The starting design was an 87-residue minibinder that laid two helices across a tetratricopeptide repeat protein from Allobacillus.

Starting design: SAEIRARLIAAMAEFFAPLREYQLLEAREAAEAAAEAGSEEEEEESERDRERMEELQDLLEYYMMEADELFEELRREEEEEEEEEER

Target: MEEQLNQAMTLRENGELNKSKSLLVELAEIYPFYASINYECAQSLMLVGKESEAVPYFEQALRLGLPSEALADTYIYLSQGYQVIGDQERAIEAFQKGNQLKQEQNKLEQHQRAVDANKVTE

Modelled complex:
């Protein structure tokens, strides 16, 4: 599992986006209960222009639990997928959640920057 | 209302177009960073990509703020409808 995931990430980094996507789709079928695999599979589908196909993988990743730093982007990508599907209500809801999370992240980053600045002036 | 939702869909479409370009540039930057040997041409291309990504980030922020204003209008309208229904 980890070797194949690393191989898929290497393929993406080398610009072989379709090969990376094909491997990640296979991995998500074999290991459906890892949030990271579903997230990366969805990301690969987005990168090759298959946004509607990414939707169920983003949804599964959210159900399994993602780190807070990935949540905002996931909802934004999910909203894009819903719009391609034609589900405007879900697209709007997901986009709003993504926006809210981005604002929360910005507040945390501003606070941390102020804390770091104070440490530097010690 | 349907009008505010139509404006939201349009604003989201304006956001998604530069977002897609940003995603593709980000993947290309990762591919270029993974290459052991870079030519002068590849390095110039990578610099242009990073400059474009910065421009896209500003644009994405602009459209996200526009969408936030529309979300506030939609929320306010829903509150007005609920108050009328309770009368």
């Amino acid at each position: 599992m980890e070797e194949q995931l690393n191989q898929a990430m290497t393929l993406r980094e080398n610009g072989e986006l379709n090969k990376s996507k094909s491997l990640l789709v296979e991995l998500a079928e074999i290991y459906p209960f890892y949030a990271s695999i579903n997230y990366e599979c969805a990301q690969s589908l987005m990168l090759v222009g298959k946004e509607s196909e990414a939707v169920p993988y983003f949804e599964q990743a959210l159900r399994l639990g993602l780190p807070s730093e990935a949540l905002a982007d996931t909802y934004i990508y999910l909203s894009q997928g819903y719009q391609v599907i034609g589900d405007q209500e879900r697209a709007i809801e997901a986009f709003q959640k993504g926006n809210q999370l981005k604002q929360e992240q910005n507040k945390l980053e501003q606070h941390q920057r102020a804390v770091d600045a104070n440490k530097v002036t010690e | 209302s349907a009008e505010i939702r139509a404006r939201l869909i349009a604003a989201m479409a304006e956001f998604f177009a530069p977002l897609r370009e940003y995603q593709l540039l980000e993947a290309r930057e990762a591919a270029e960073a993974a290459a052991e040997a870079g030519s002068e041409e590849e390095e110039e291309e990578s610099e242009r990509d990073r400059e474009r990504m910065e421009e896209l980030q500003d644009l994405l922020e602009y459209y996200m703020m526009e969408a936030d204003e529309l979300f506030e209008e939609l929320r306010r309208e829903e509150e007005e409808e609920e108050e009328e229904e309770e009368r």

Every structure and binding outcome here was computed, not measured.

The binder's Met12, Phe15, Phe16, Ala67 and Phe71 surrounded target Phe95. Its first helix ran from target Ile92 past Tyr77 to Glu13, while its second met target Gln96, Asn99 and Lys102. Each design was built on the running best, and swaps were carried forward only where stated.

## Design 1: M12H and A31L

Binder Met12 had rested on target Ala91, Ile92 and Phe95, and binder Ala31 on target Glu13. The swaps yielded a binder predicted to grip far less firmly than the start. No reliable bound arrangement emerged. Histidine may have suited the hydrophobic patch poorly, but neither swap was tested alone.

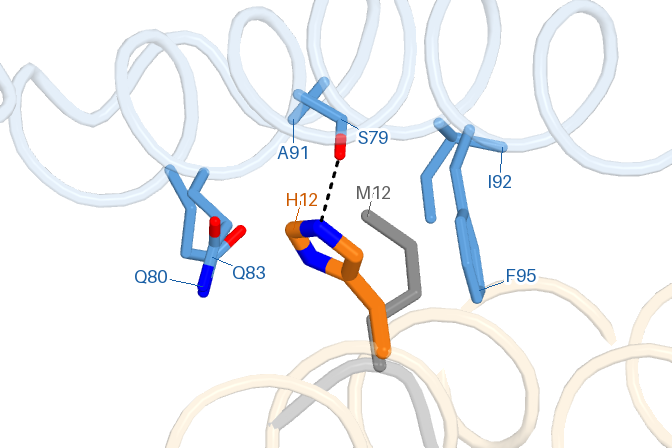
M12H near target Ala91, Ile92 and Phe95, with the old side chain gray, the new one orange and target residues blue. Each close-up shows one of several predicted models, with close polar atoms joined by dashes; the text follows the consensus of the predictions, so the two can differ.

## Design 2: F16N

Binder Phe16 had touched target Ser79, Gln80, Gln83 and Phe95. Set against the running best, the variant was a weaker predicted binder. Asparagine kept target Gln80 and hydrogen-bonded to Gln83, which apparently could not replace the ring's broad packing.

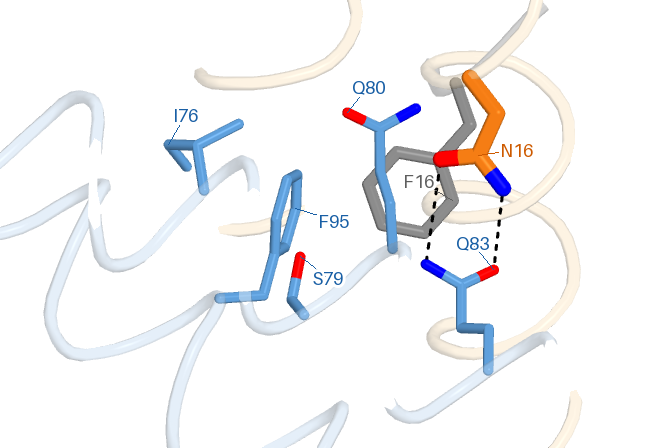
F16N beside target Ser79, Gln80, Gln83 and Phe95.

## Design 3: L19Q

Binder Leu19 had leaned on target Tyr77. For this variant, predicted affinity held steady. Glutamine lay against the same ring, suggesting that this contact did not require a hydrophobic residue.

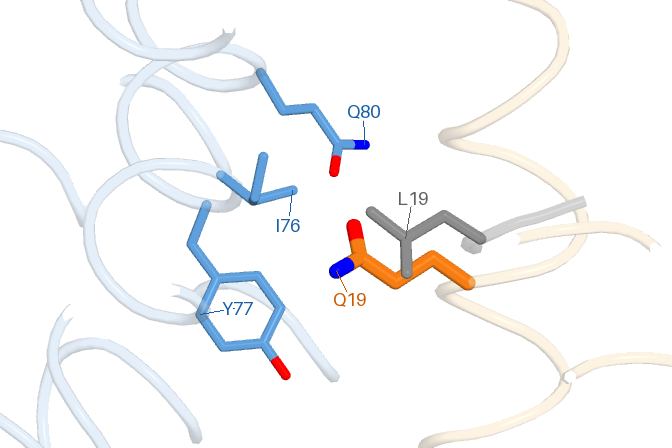
L19Q near target Ile76, Tyr77 and Gln80.

## Design 4: F16T and D68T

Binder Phe16 had spanned target Ser79, Gln80, Gln83 and Phe95, while binder Asp68 hydrogen-bonded to target Asn99. The computed effect on binding was strongly unfavorable. Binder Thr68 preserved that bond, but Thr16 reached only target Gln80. Losing the ring was a likely cause, though D68T may have contributed.

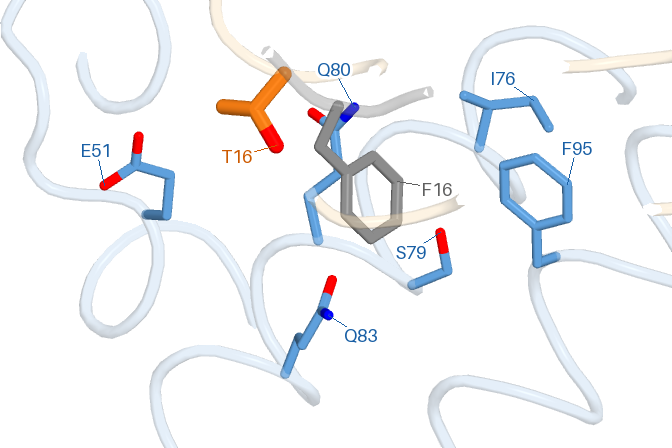
F16T with target Ser79, Gln80, Gln83 and Phe95.

## Design 5: I9K and E32Q

Binder Ile9 had touched target Gln88 and Ile92, whereas binder Glu32 had no lasting partner. Modelled recognition of the target was intact. The lysine kept only target Gln88 and the glutamine stayed unengaged, so position 9's contact with target Ile92 seemed dispensable.

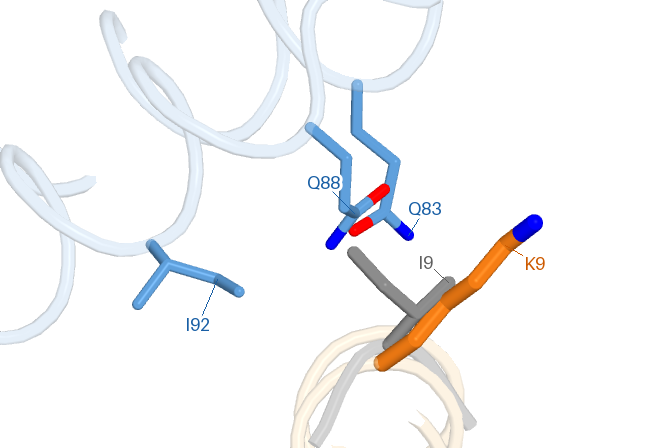
I9K near target Gln83, Gln88 and Ile92.

## Design 6: L19N

This swap again replaced the binder leucine lying against target Tyr77. The prediction was that it left binding essentially unchanged. Asparagine only grazed target Ile76, Tyr77 and Gln80, implying that close packing here added little.

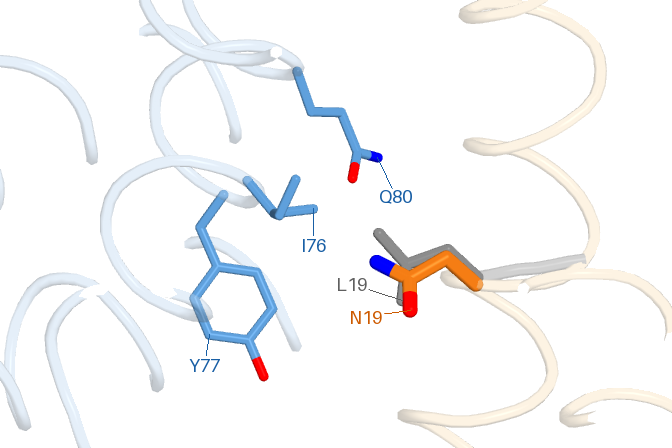
L19N beside target Ile76, Tyr77 and Gln80.

## Design 7: M12D and A27E

Binder Met12 had covered target Ala91, Ile92 and Phe95, while binder Ala27 brushed target Arg12. The pair yielded a binder expected to grip less firmly than the running best. The aspartate kept target Phe95 and hydrogen-bonded to Ser79 and Gln83, while binder Phe16 lost those same partners. The glutamate formed a salt bridge with target Arg12 but neared the like-charged target Glu40. Disrupted packing plausibly outweighed the polar gains.

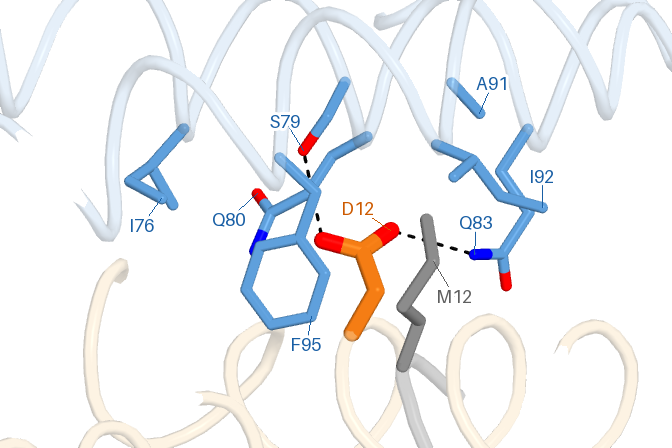
M12D among target Ser79, Gln83, Ala91, Ile92 and Phe95.

## Design 8: Q23D

Binder Gln23 had rested against target Tyr77. Set against the running best, the variant was a stronger predicted binder, and Q23D was carried forward. Aspartate kept that contact and added a hydrogen bond to the tyrosine, probably because its short side chain placed a good acceptor near the hydroxyl. Binder Ala30 also reached target Glu13.

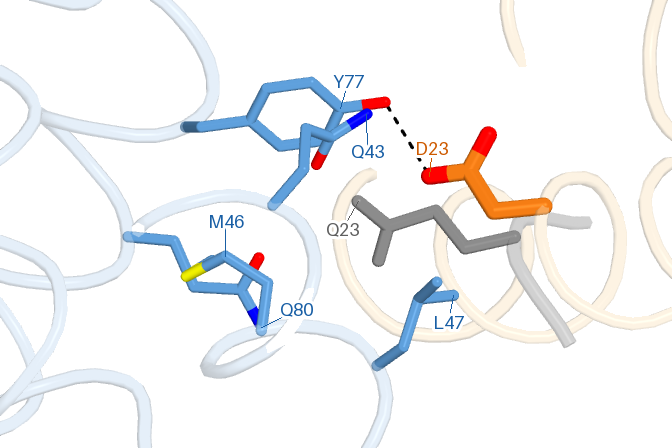
Q23D near target Met46, Leu47 and Tyr77.

## Design 9: D68S and E86G

Binder Asp68 by now hydrogen-bonded to target Asn99 and Gln103, while binder Glu86 made no stable contact. Predicted affinity improved, and both swaps were kept. The serine bonded only to target Gln103, and binder Met64 gained target Ile76. These contacts did not clearly explain the gain or single out either swap.

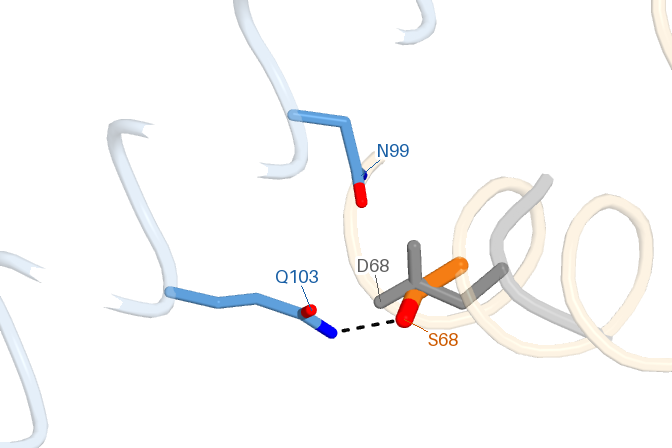
D68S beside target Asn99 and Gln103.

## Design 10: F16L, L19F, A27R and M64Q

Binder Phe16 had met target Ser79, Gln80, Gln83 and Phe95, and binder Leu19 target Tyr77. Binder Ala27 had skimmed target Arg12 and Glu13, while binder Met64 engaged target Ile76, Phe95 and Asn99. The computed effect on binding was unfavorable. Although the new phenylalanine spread its contacts widely, binder positions 16, 64 and 71 all lost target Phe95, and binder Asp23 no longer packed against target Tyr77. The arginine paired with target Glu40 but approached the positive target Arg12. Lost packing and repulsion may both have mattered.

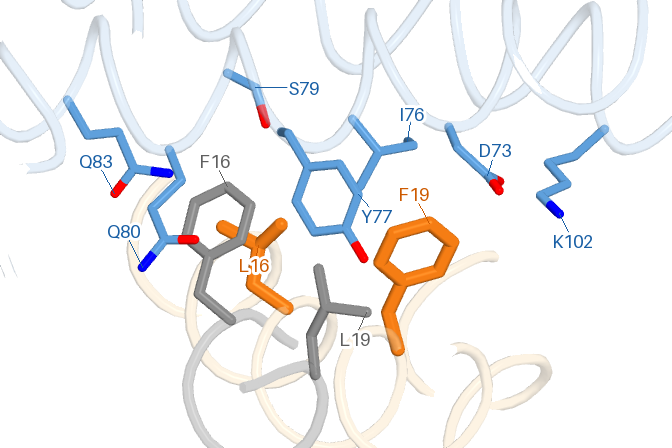
F16L and L19F near target Asp73, Ile76, Tyr77, Gln80 and Lys102.

## Design 11: I9T and A67N

Binder Ile9 had touched target Gln88 and Ile92, and binder Ala67 target Phe95. Modelled recognition was poorer. The threonine hydrogen-bonded to target Gln88 and the asparagine still met Phe95, but binder Phe71 left that ring and binder Ser68 lost its bond. A larger, polar residue at 67 may have unsettled its neighbors, though it was not tested alone.

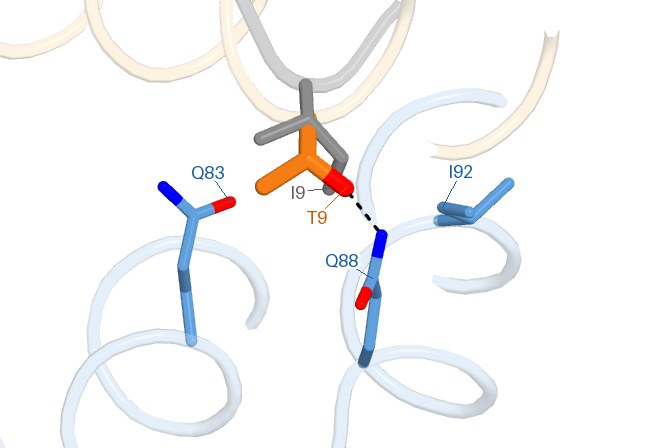
I9T with target Gln83, Gln88 and Ile92.

## Design 12: R5Q and F71L

Binder Arg5 had lain on target Ile92, and binder Phe71 across target Ile92, Phe95, Gln96 and Asn99. The prediction was that the pair weakened binding. The glutamine retained target Ile92, whereas the leucine reached only Gln96, making the missing ring the likelier cause.

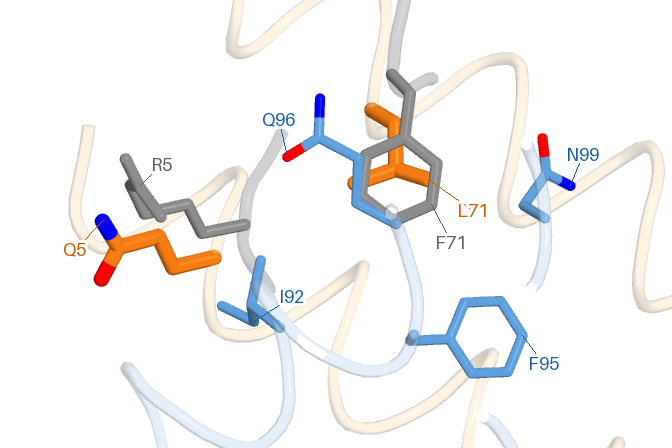
F71L and R5Q near target Ile92, Phe95, Gln96 and Asn99.

## Design 13: R5Q and D23S

Binder Arg5 had touched target Ile92, while binder Asp23 both packed against and hydrogen-bonded to target Tyr77. The swaps yielded a binder predicted to grip far less firmly than the running best. The glutamine kept its contact, the serine kept only the hydrogen bond, and binder Met64 slipped off target Ile76 and Phe95. A bond alone at 23 was perhaps insufficient, although R5Q could have shared the cost.

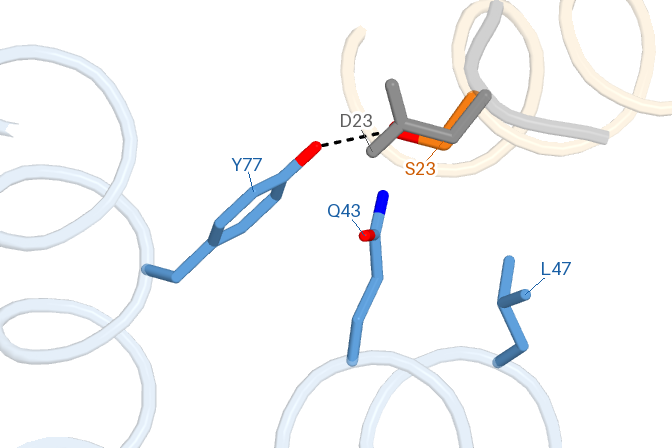
D23S beside target Gln43, Leu47 and Tyr77.

## Design 14: F15H and F71R

Binder Phe15 had covered target Ile76 and Phe95, and binder Phe71 target Ile92, Phe95, Gln96 and Asn99. Set against the running best, the variant was a much weaker predicted binder. The histidine retained only target Phe95, and the arginine merely hydrogen-bonded to Gln96. Binder Phe16 and Asp23 also lost packing. Together, the polar replacements probably broke up the aromatic cluster.

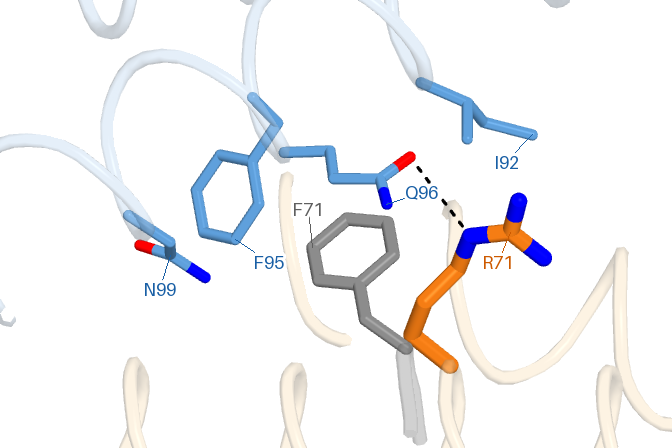
F71R near target Ile92, Phe95, Gln96 and Asn99.

## Design 15: A11V, A27V, E61Q and F71Y

Binder Ala11 and Glu61 had lacked lasting partners, and Ala27 had only brushed target Arg12 and Glu13. Binder Phe71 had spanned target Ile92, Phe95, Gln96 and Asn99. Predicted affinity improved, and all four swaps were carried forward. Binder Val27 nestled against target Arg12 and Leu47, while binder Tyr71 lay on target Ile92, Glu93 and Gln96 and hydrogen-bonded to Glu93. Binder Val11 stayed free, and Gln61 grazed target Asn106. Added bulk at 27 and a hydroxyl-bearing ring at 71 were plausible contributors, but neither was isolated.

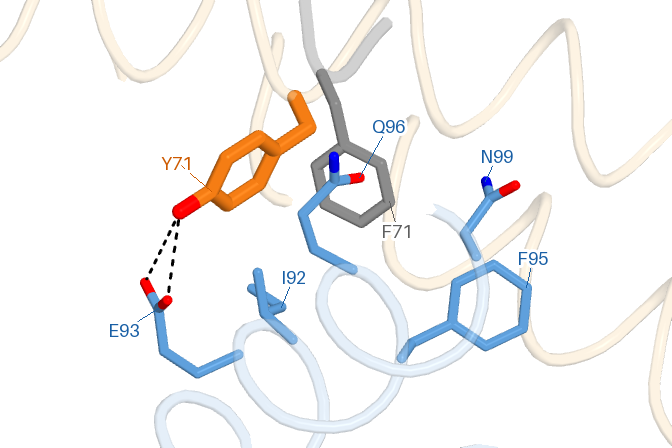
F71Y near target Ile92, Glu93, Phe95 and Gln96.

## Design 16: M64L

Binder Met64 had touched target Asn99 and Lys102, with a backbone hydrogen bond to Asn99. The computed effect on binding was neutral. Leucine kept both interactions with target Asn99 and traded Lys102 for Phe95, apparently an even exchange. Binder Tyr71 lost its hydrogen bond.

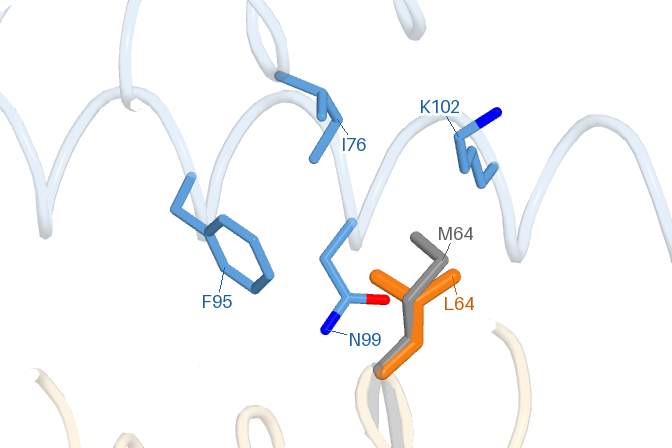
M64L among target Phe95, Asn99 and Lys102.

## Design 17: R5K

Binder Arg5 had rested on target Ile92. Modelled recognition was preserved. Lysine kept that contact and formed a salt bridge with target Glu89, while binder Tyr71 again lost its bond to target Glu93. Perhaps these changes cancelled, or neither mattered much.

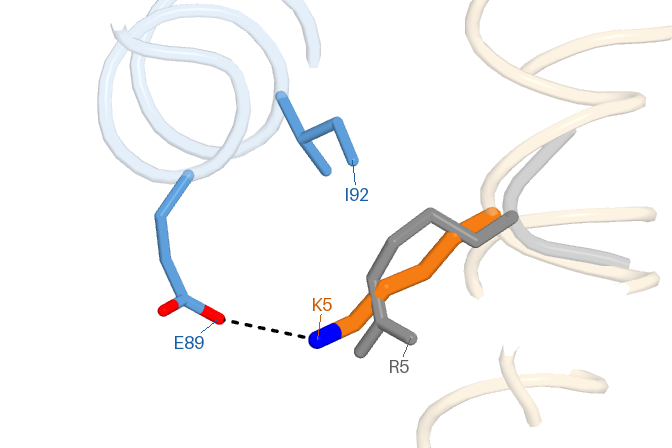
R5K beside target Glu89 and Ile92.

## Design 18: A13S and A31R

Binder Ala13 and Ala31 had scarcely reached target Gln83 and Glu13, respectively. The prediction was that binding stayed about the same. The serine hydrogen-bonded to target Gln83, and the arginine lay along target Glu13 and Asn14. Binder Phe16 lost target Gln83, possibly offsetting those gains.

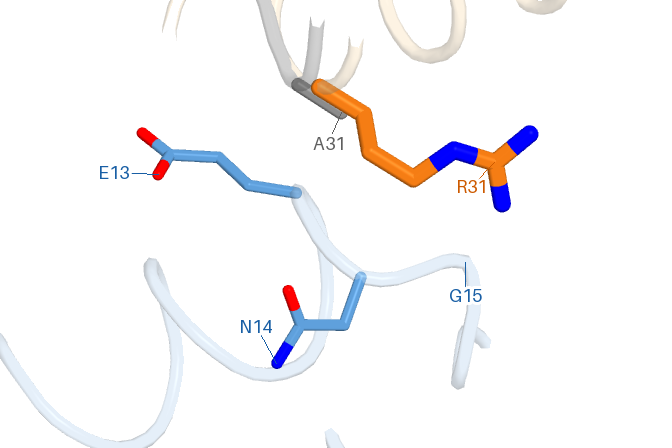
A31R near target Glu13, Asn14 and Gly15.

## What the predictions favored

Design 15 was the overall best, predicted to bind far better than the start. It carried A11V, Q23D, A27V, E61Q, D68S, F71Y and E86G.

Final design: SAEIRARLIAVMAEFFAPLREYDLLEVREAAEAAAEAGSEEEEEESERDRERMEELQDLLQYYMMEASELYEELRREEEEEEEEEGR

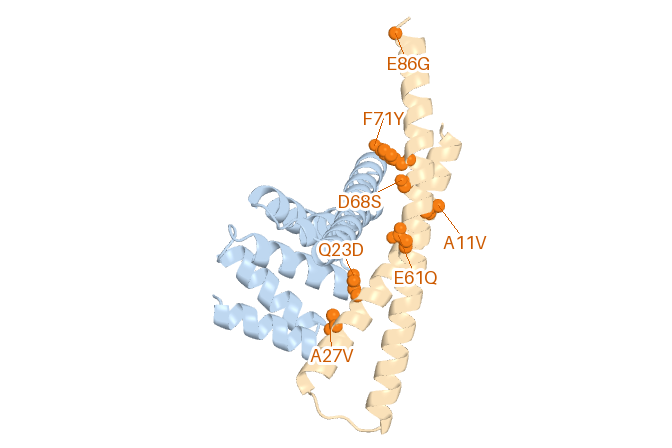
The whole final complex, with the target pale blue, the binder pale orange and side chains that differ from the start as orange spheres.

The predictions favored a hydrophobic cluster around target Ile92 and Phe95, built from binder Met12, Phe15, Phe16, a small Ala67 and an aromatic ring at 71. They also favored aspartate at binder position 23, both packing against and hydrogen-bonding to target Tyr77. Single swaps supported the choices at 16 and 23, while the others, like valine at 27 and serine at 68, rested on combined swaps.

The binder's more tolerant positions accepted lysine at 5 or 9, an amide at 19 and leucine at 64. The predictions argued against smaller or strongly polar replacements for the cluster's large side chains, even when these made new hydrogen bonds. More tentatively, they disfavored either charge at binder position 27, where target Arg12 and Glu40 matched each salt bridge with a nearby like charge.